Interviewer: Which surface of horse seminal plasma protein HSP-1 does this antibody Fv cover?

Target: DLQTTGADHSATVNPDQQLIMTKHSATVTPENKCVFPFNYRGYRYYDCTRTDSFYRWCSLTGTYSGSWKYCAATDYAKCAFPFVYRGQTYDRCTTDGSLFRISWCSVTPNYDHHGAWKYC

Starting design: VH: QVQLVQSGAEVKKPGASVKVSCKASGYTYTKYLINWMRQAPGQGLEWMGWIIADEGIATYADKFQGRVTFTLDTSISTAYMELSRLRSDDTAVYYCARSRTLIPYGEKPKEIWGQGTLVTVSS VL: DVVMTQSPLSLPVTLGQPASISCRSSQSLTGSNGDSSLHWYLQKPGQSPQLLIYLASNRASGVPDRFSGSGSGTDFTLKISRVEAEDVGVYYCMQAGSYSSTFGQGTKLEIK

Designer: It covers a hydrophobic loop and neighbouring aromatic strands. All structures and binding outcomes here are computed, not measured. Numbering is sequential along each chain, and three-letter residues without VH or VL are the target's.

Interviewer: The first step changes VH lysine 31 to arginine and tyrosine 32 to serine, plus VL asparagine 33 to glycine and alanine 96 to glycine. Better or worse?

Designer: The originals touch Trp117, Tyr119, Asp96 and Phe100. Predicted binding is about the same, so the parent sequence, our running best, stays. The arginine reaches the target's N-terminus, perhaps offsetting a lost salt bridge to Arg56.

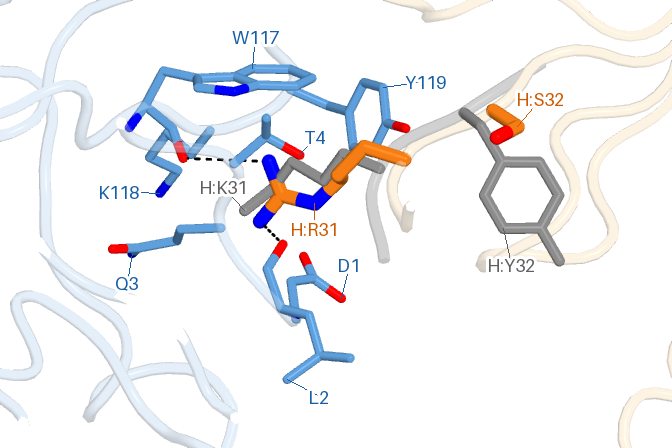
VH lysine 31 to arginine and tyrosine 32 to serine near Leu2 and Trp117, with old side chains gray, new orange and target blue. These views use one predicted model apiece and draw its polar contacts as dashes; the text follows the consensus of the predictions, so the two can differ.

Interviewer: Summarise VH alanine 53 to proline with aspartate 54 to glutamate.

Designer: Only the aspartate has a steady partner, Arg56. Enhanced binding is predicted, making this the parent sequence. The glutamate's backbone bonds to Arg56, and it lies against Tyr119, while VL Asp35 pairs with Arg101. Proline may steady CDR-H2, but neither mutation is isolated.

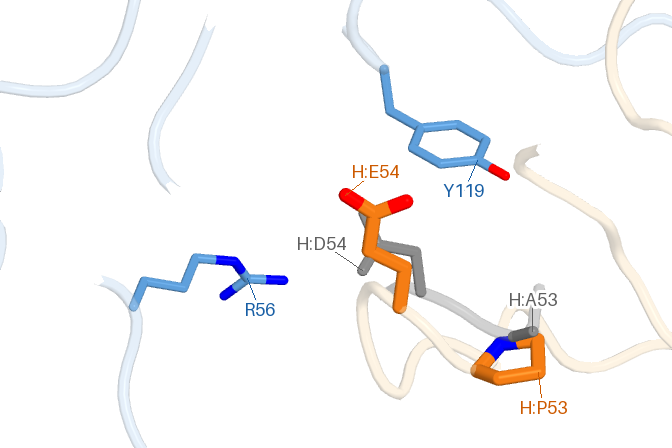
VH alanine 53 to proline and aspartate 54 to glutamate near Arg56 and Tyr119.

Interviewer: Good or bad: VH tyrosine 29 to phenylalanine and tyrosine 105 to arginine, with VL alanine 96 to proline and serine 98 to alanine?

Designer: VH Tyr105 meets Arg86 and Asp112; the VL pair meets Phe100 and Arg101. Very bad, by prediction. No reliable structure emerges to explain why.

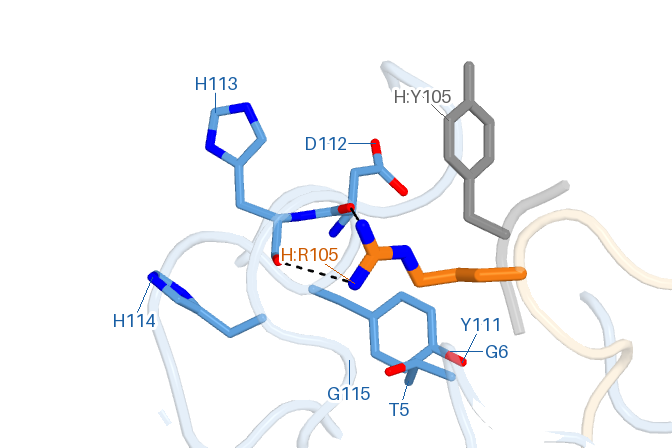
VH tyrosine 105 to arginine near Tyr111 and Asp112, with the old binder overlaid on the new pose.

Interviewer: What would you anticipate from VH tyrosine 29 to phenylalanine, leucine 33 to phenylalanine and tryptophan 50 to leucine, with VL asparagine 33 to aspartate?

Designer: VH Leu33 and Trp50 together cover Phe100 and Ile102; the asparagine bonds to Asp96. I expect a decline. The pose is uncertain, though aspartate might repel Asp96.

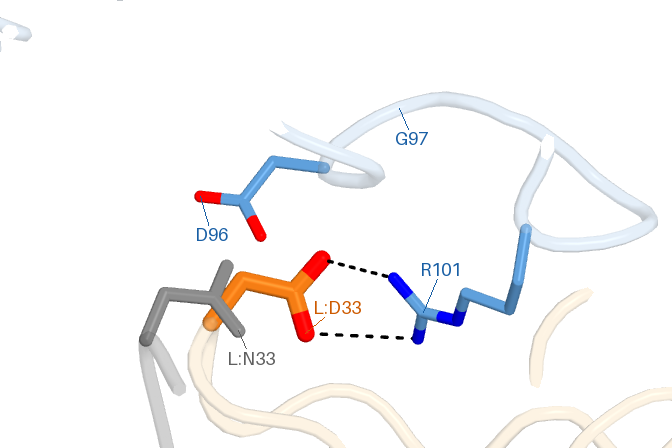
VL asparagine 33 to aspartate near Asp96 and Arg101.

Interviewer: Might binding suffer with VH leucine 33 to tyrosine, glutamate 55 to tryptophan and isoleucine 103 to tyrosine, plus VL serine 98 to arginine?

Designer: These positions contact the hydrophobic loop, Tyr85 and Tyr119. Yes, far poorer binding is expected. Crowding is plausible, but there is no dependable pose.

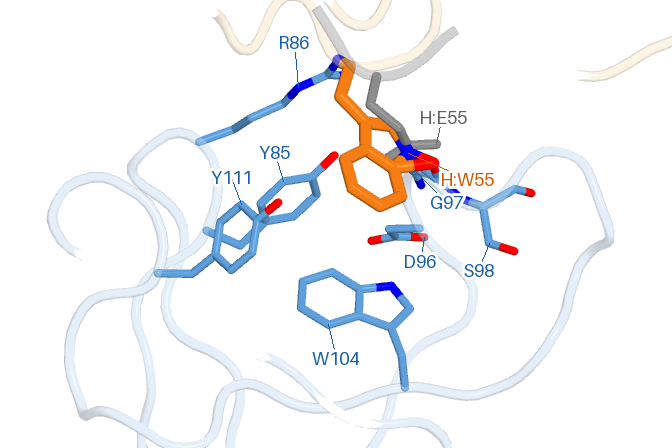
VH glutamate 55 to tryptophan near Tyr85 and Trp104, with the old binder overlaid on the new pose.

Interviewer: Is it worse with VH isoleucine 52 to leucine, glutamate 54 to aspartate, leucine 102 to phenylalanine and isoleucine 103 to threonine?

Designer: The first pair touches Tyr119, VH Leu102 sits among Trp104, Tyr111 and Trp117, and VH Ile103 meets Leu99. Yes, predicted far worse. The placement is unresolved, but phenylalanine may overfill that aromatic pocket.

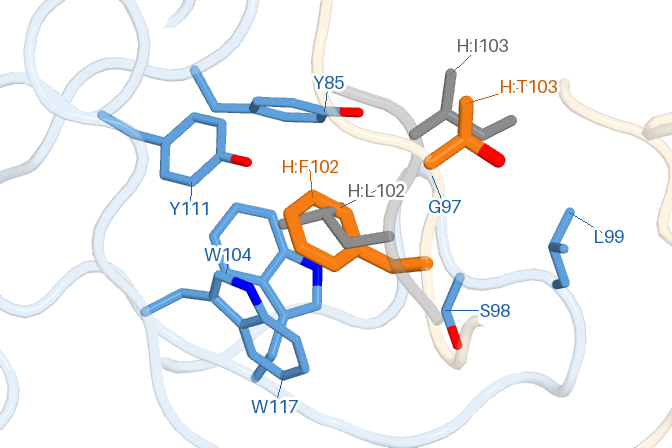
VH leucine 102 to phenylalanine and isoleucine 103 to threonine near Leu99 and Trp104.

Interviewer: Better or worse with VH tyrosine 29 to phenylalanine, tyrosine 32 to serine and isoleucine 52 to leucine?

Designer: Only the isoleucine makes substantial contact, with Ile102 and Tyr119. Neither; predicted binding is similar. Leucine keeps Tyr119, which may suffice.

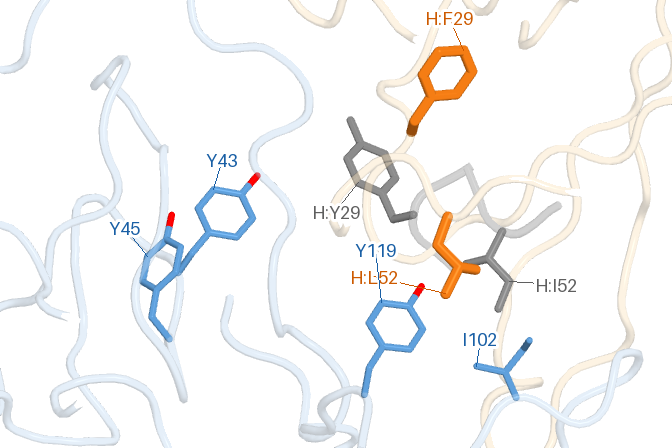
VH isoleucine 52 to leucine and tyrosine 29 to phenylalanine, with Tyr43 and Tyr119.

Interviewer: What follows from VH lysine 31 to tyrosine, tryptophan 50 to isoleucine, isoleucine 52 to tyrosine and glutamate 54 to tryptophan?

Designer: The originals contact Trp117, Ile102, Tyr119 and Arg56. Modelled binding is greatly reduced. Without a trustworthy structure, I can only suspect the new rings fit poorly.

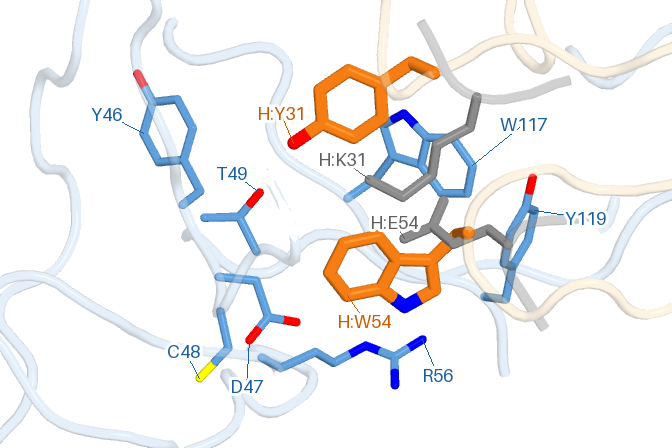
VH glutamate 54 to tryptophan and lysine 31 to tyrosine near Arg56 and Trp117.

Interviewer: Good or bad: VH isoleucine 52 to leucine, glycine 56 to aspartate and leucine 102 to isoleucine?

Designer: VH Ile52 touches Ile102 and Tyr119, the glycine is free, and VH Leu102 occupies the pocket. Neither good nor bad, by prediction. The pose shifts and aspartate pairs with Arg50, perhaps balancing lost packing on Trp117 and Tyr119.

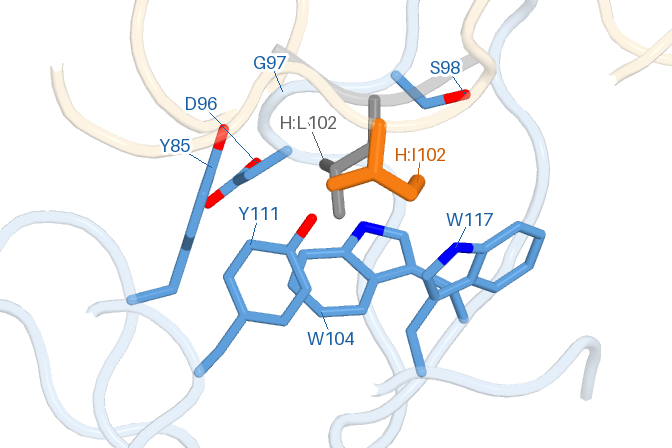
VH leucine 102 to isoleucine among Tyr85, Trp104 and Trp117.

Interviewer: What do you expect from VH tyrosine 29 to phenylalanine, glutamate 54 to aspartate and proline 109 to valine?

Designer: The tyrosine lacks a steady partner, glutamate meets Arg56 and Tyr119, and proline meets Leu99. Probably a decline in predicted binding. Phenylalanine reaches Tyr43 and aspartate Arg50, but lost packing on Ile102 may outweigh them.

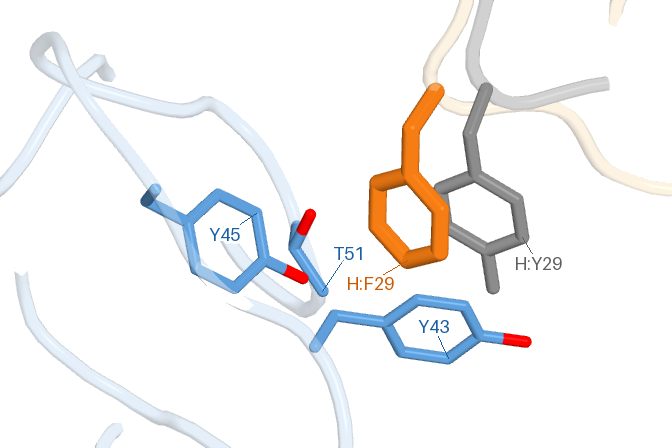
VH tyrosine 29 to phenylalanine near Tyr43, Tyr45 and Thr51.

Interviewer: Might VH leucine 33 to isoleucine with glutamate 54 to aspartate bind more poorly?

Designer: Leucine touches Phe100 and Ile102; glutamate, Arg56 and Tyr119. No, similar binding is expected, probably because both replacements keep those partners. Aspartate adds salt bridges to Arg50 and Arg56 without evident net benefit.

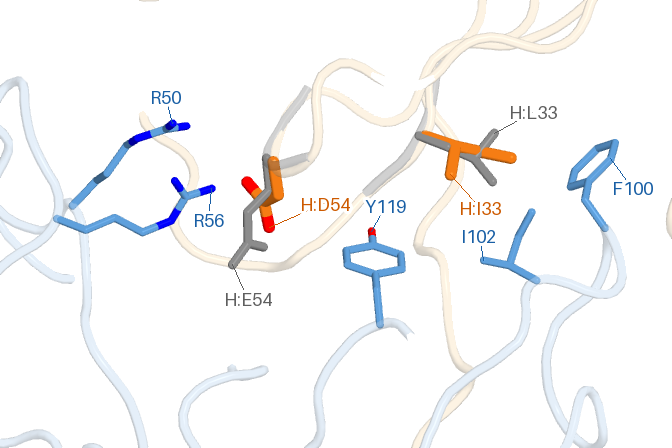
VH leucine 33 to isoleucine and glutamate 54 to aspartate near Phe100 and Arg56, with the old binder overlaid on the new pose.

Interviewer: Is it worse with VH isoleucine 52 to leucine, glycine 56 to aspartate, arginine 100 to tyrosine and leucine 102 to isoleucine?

Designer: That repeats an earlier trio and replaces an arginine lacking steady contact. No, it is predicted better and becomes the parent sequence. VH Ile102 adds Tyr85 and Ser98 to the pocket contacts. The trio alone is neutral, so tyrosine appears decisive here, perhaps by shaping CDR-H3, since it only grazes Leu99.

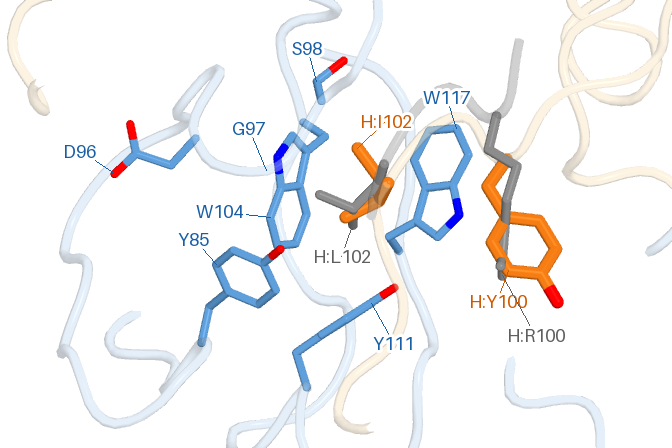
VH leucine 102 to isoleucine and arginine 100 to tyrosine, with Tyr85 and Trp104.

Interviewer: Better or worse with VH isoleucine 102 to tyrosine and VL glycine 97 to tyrosine?

Designer: Isoleucine fills the pocket; glycine brushes Phe100 and Arg101. Worse; predicted binding drops sharply. The pose shifts, VL Tyr97 meets Arg101, and VH Tyr102 leaves the pocket for Leu99, suggesting it is too large.

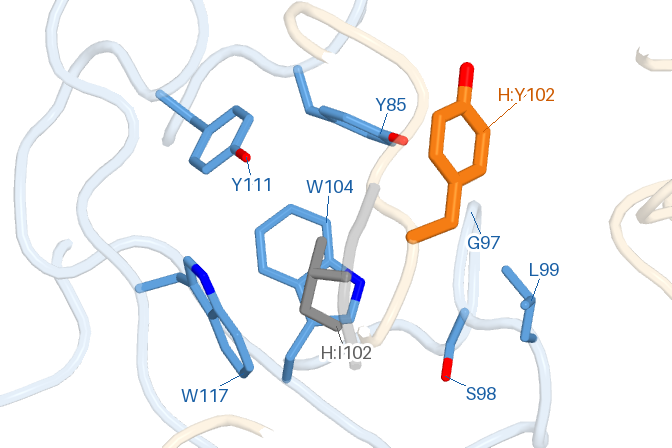
VH isoleucine 102 to tyrosine, with Leu99 and Trp104.

Interviewer: Summarise VH proline 53 to alanine, glutamate 54 to aspartate, isoleucine 102 to leucine and isoleucine 103 to valine.

Designer: The first pair bonds to Arg50; both isoleucines contact Tyr85. Reduced binding is predicted. Those bonds and contacts disappear, a likely cause.

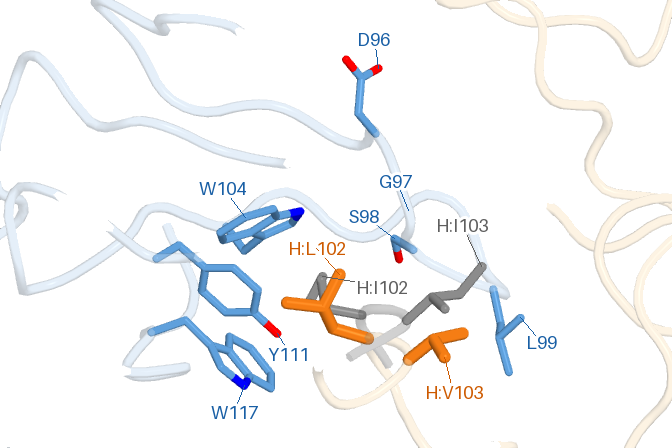
VH isoleucine 102 to leucine and isoleucine 103 to valine near Leu99 and Trp104.

Interviewer: Good or bad: VH tyrosine 32 to serine, serine 99 to threonine and glycine 106 to aspartate?

Designer: Only VH Ser99 even brushes the target, at Phe100. Very good, by prediction, and this becomes the parent sequence. Threonine rests against Phe100 and aspartate skims Asp112. VH Ile102 moves onto Phe100 and target Ile102, bonding to Leu99's backbone, while VH Ile103 takes the pocket. This fuller coverage may explain the gain, which no single mutation can claim.

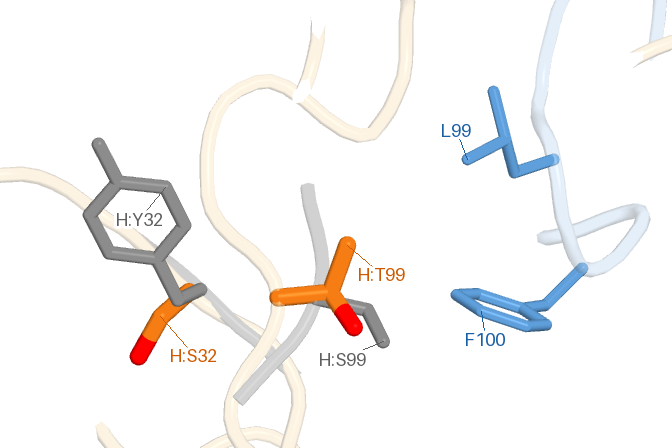
VH serine 99 to threonine and tyrosine 32 to serine, with Leu99 and Phe100.

Interviewer: Your expectation for VH tyrosine 29 to phenylalanine, glutamate 54 to aspartate and isoleucine 102 to leucine, with VL serine 98 to alanine?

Designer: Their partners include Tyr43, Thr49, Phe100 and Arg101, respectively. A steep decline is predicted. Leucine misses target Ile102 and CDR-H2 loses bonds to Thr49 and Arg50, probably outweighing phenylalanine's extra packing.

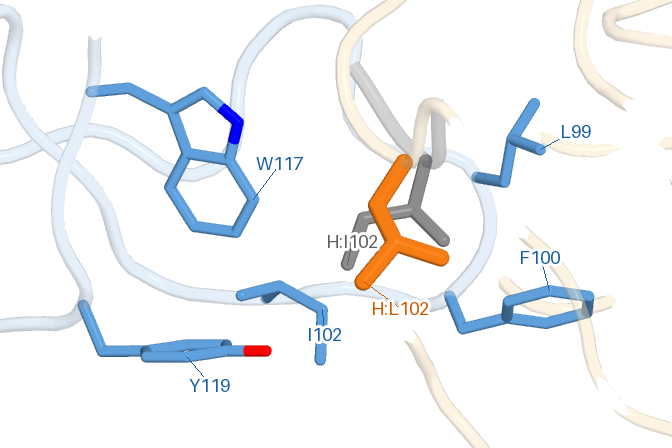
VH isoleucine 102 to leucine near Phe100 and target Ile102.

Interviewer: Might binding weaken with VH lysine 31 to arginine, proline 53 to phenylalanine and glutamate 54 to glycine, plus VL alanine 96 to tyrosine?

Designer: Lysine meets Trp117, alanine Phe100, and the middle pair Thr49, Arg50 and Arg56. Yes, much poorer binding is expected. That pair's hydrogen bonds vanish, perhaps because CDR-H2 loosens.

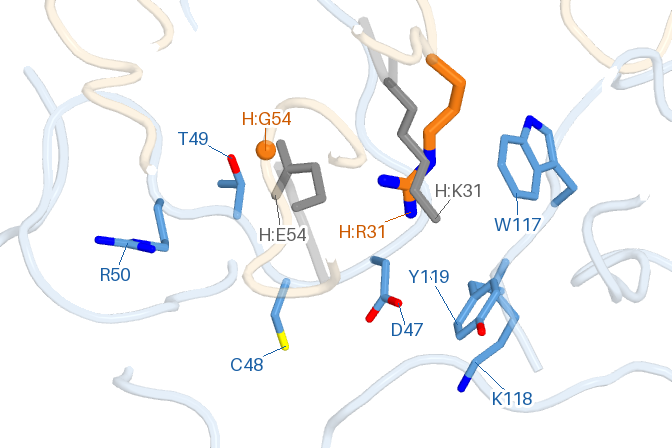
VH glutamate 54 to glycine and lysine 31 to arginine near Thr49 and Trp117.

Interviewer: Is VH lysine 108 to glutamate with VL serine 100 to threonine worse?

Designer: Neither original steadily touches the target. Probably yes, by prediction. The replacements don't touch it either, so contacts offer no explanation.

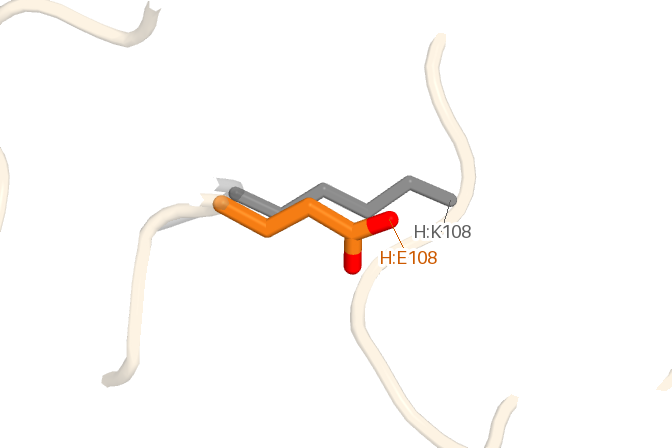
VH lysine 108 to glutamate, with no target residue close enough to draw.

Interviewer: Better or worse with VH glutamate 54 to aspartate, isoleucine 102 to leucine and isoleucine 103 to valine?

Designer: Glutamate bonds to Thr49, Arg50 and Arg56; the isoleucines cover the hydrophobic loop and pocket. Worse; predicted binding drops. Valine keeps the pocket, so lost contacts with Thr49, Arg50 and target Ile102 seem likelier causes.

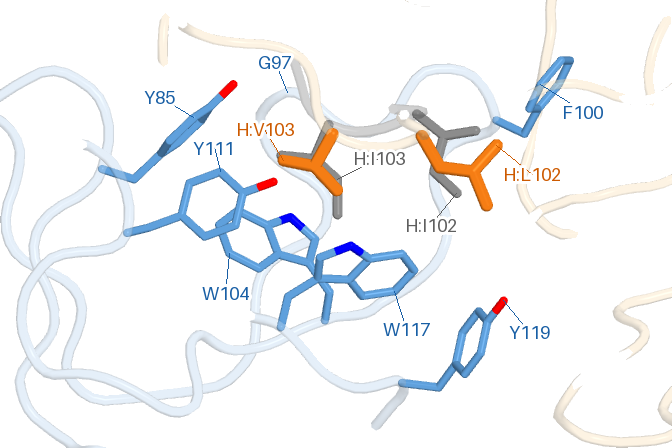
VH isoleucine 103 to valine and isoleucine 102 to leucine near Phe100 and Trp104.

Interviewer: Which design is best overall?

Designer: The parent sequence from step fifteen, predicted to bind far better than the start. It carries VH Ser32, Leu52, Pro53, Glu54, Asp56, Thr99, Tyr100, Ile102 and Asp106, with VL unchanged.

Final design: VH: QVQLVQSGAEVKKPGASVKVSCKASGYTYTKSLINWMRQAPGQGLEWMGWILPEEDIATYADKFQGRVTFTLDTSISTAYMELSRLRSDDTAVYYCARTYTIIPYDEKPKEIWGQGTLVTVSS VL: DVVMTQSPLSLPVTLGQPASISCRSSQSLTGSNGDSSLHWYLQKPGQSPQLLIYLASNRASGVPDRFSGSGSGTDFTLKISRVEAEDVGVYYCMQAGSYSSTFGQGTKLEIK

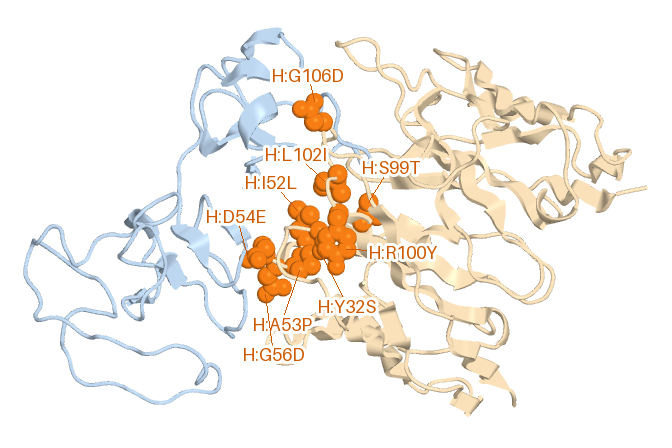
The final complex, target pale blue and binder pale orange, with side chains that differ from the start as orange spheres.

Interviewer: What does this target want from a binder?

Designer: The predictions favor branched aliphatic side chains in CDR-H3: VH Ile102 against the hydrophobic loop, and VH Ile103 among Tyr85, Trp104, Tyr111 and Trp117. VH Leu33, Trp50 and Thr99, with VL Tyr54, Leu55 and Ala96, enclose that loop, while VL Asp35 and Ser37 give Arg101 polar partners.

They also favor an acidic CDR-H2, with VH Pro53, Glu54 and Asp56 engaging Thr49, Arg50 and Arg56. Aspartate at VH 54 is tolerated in one early combination, but every variant carrying it fares worse once glutamate reaches Thr49. The predictions discourage aromatics at VH 102 and several bulky replacements at once, though both lessons come from combined mutations.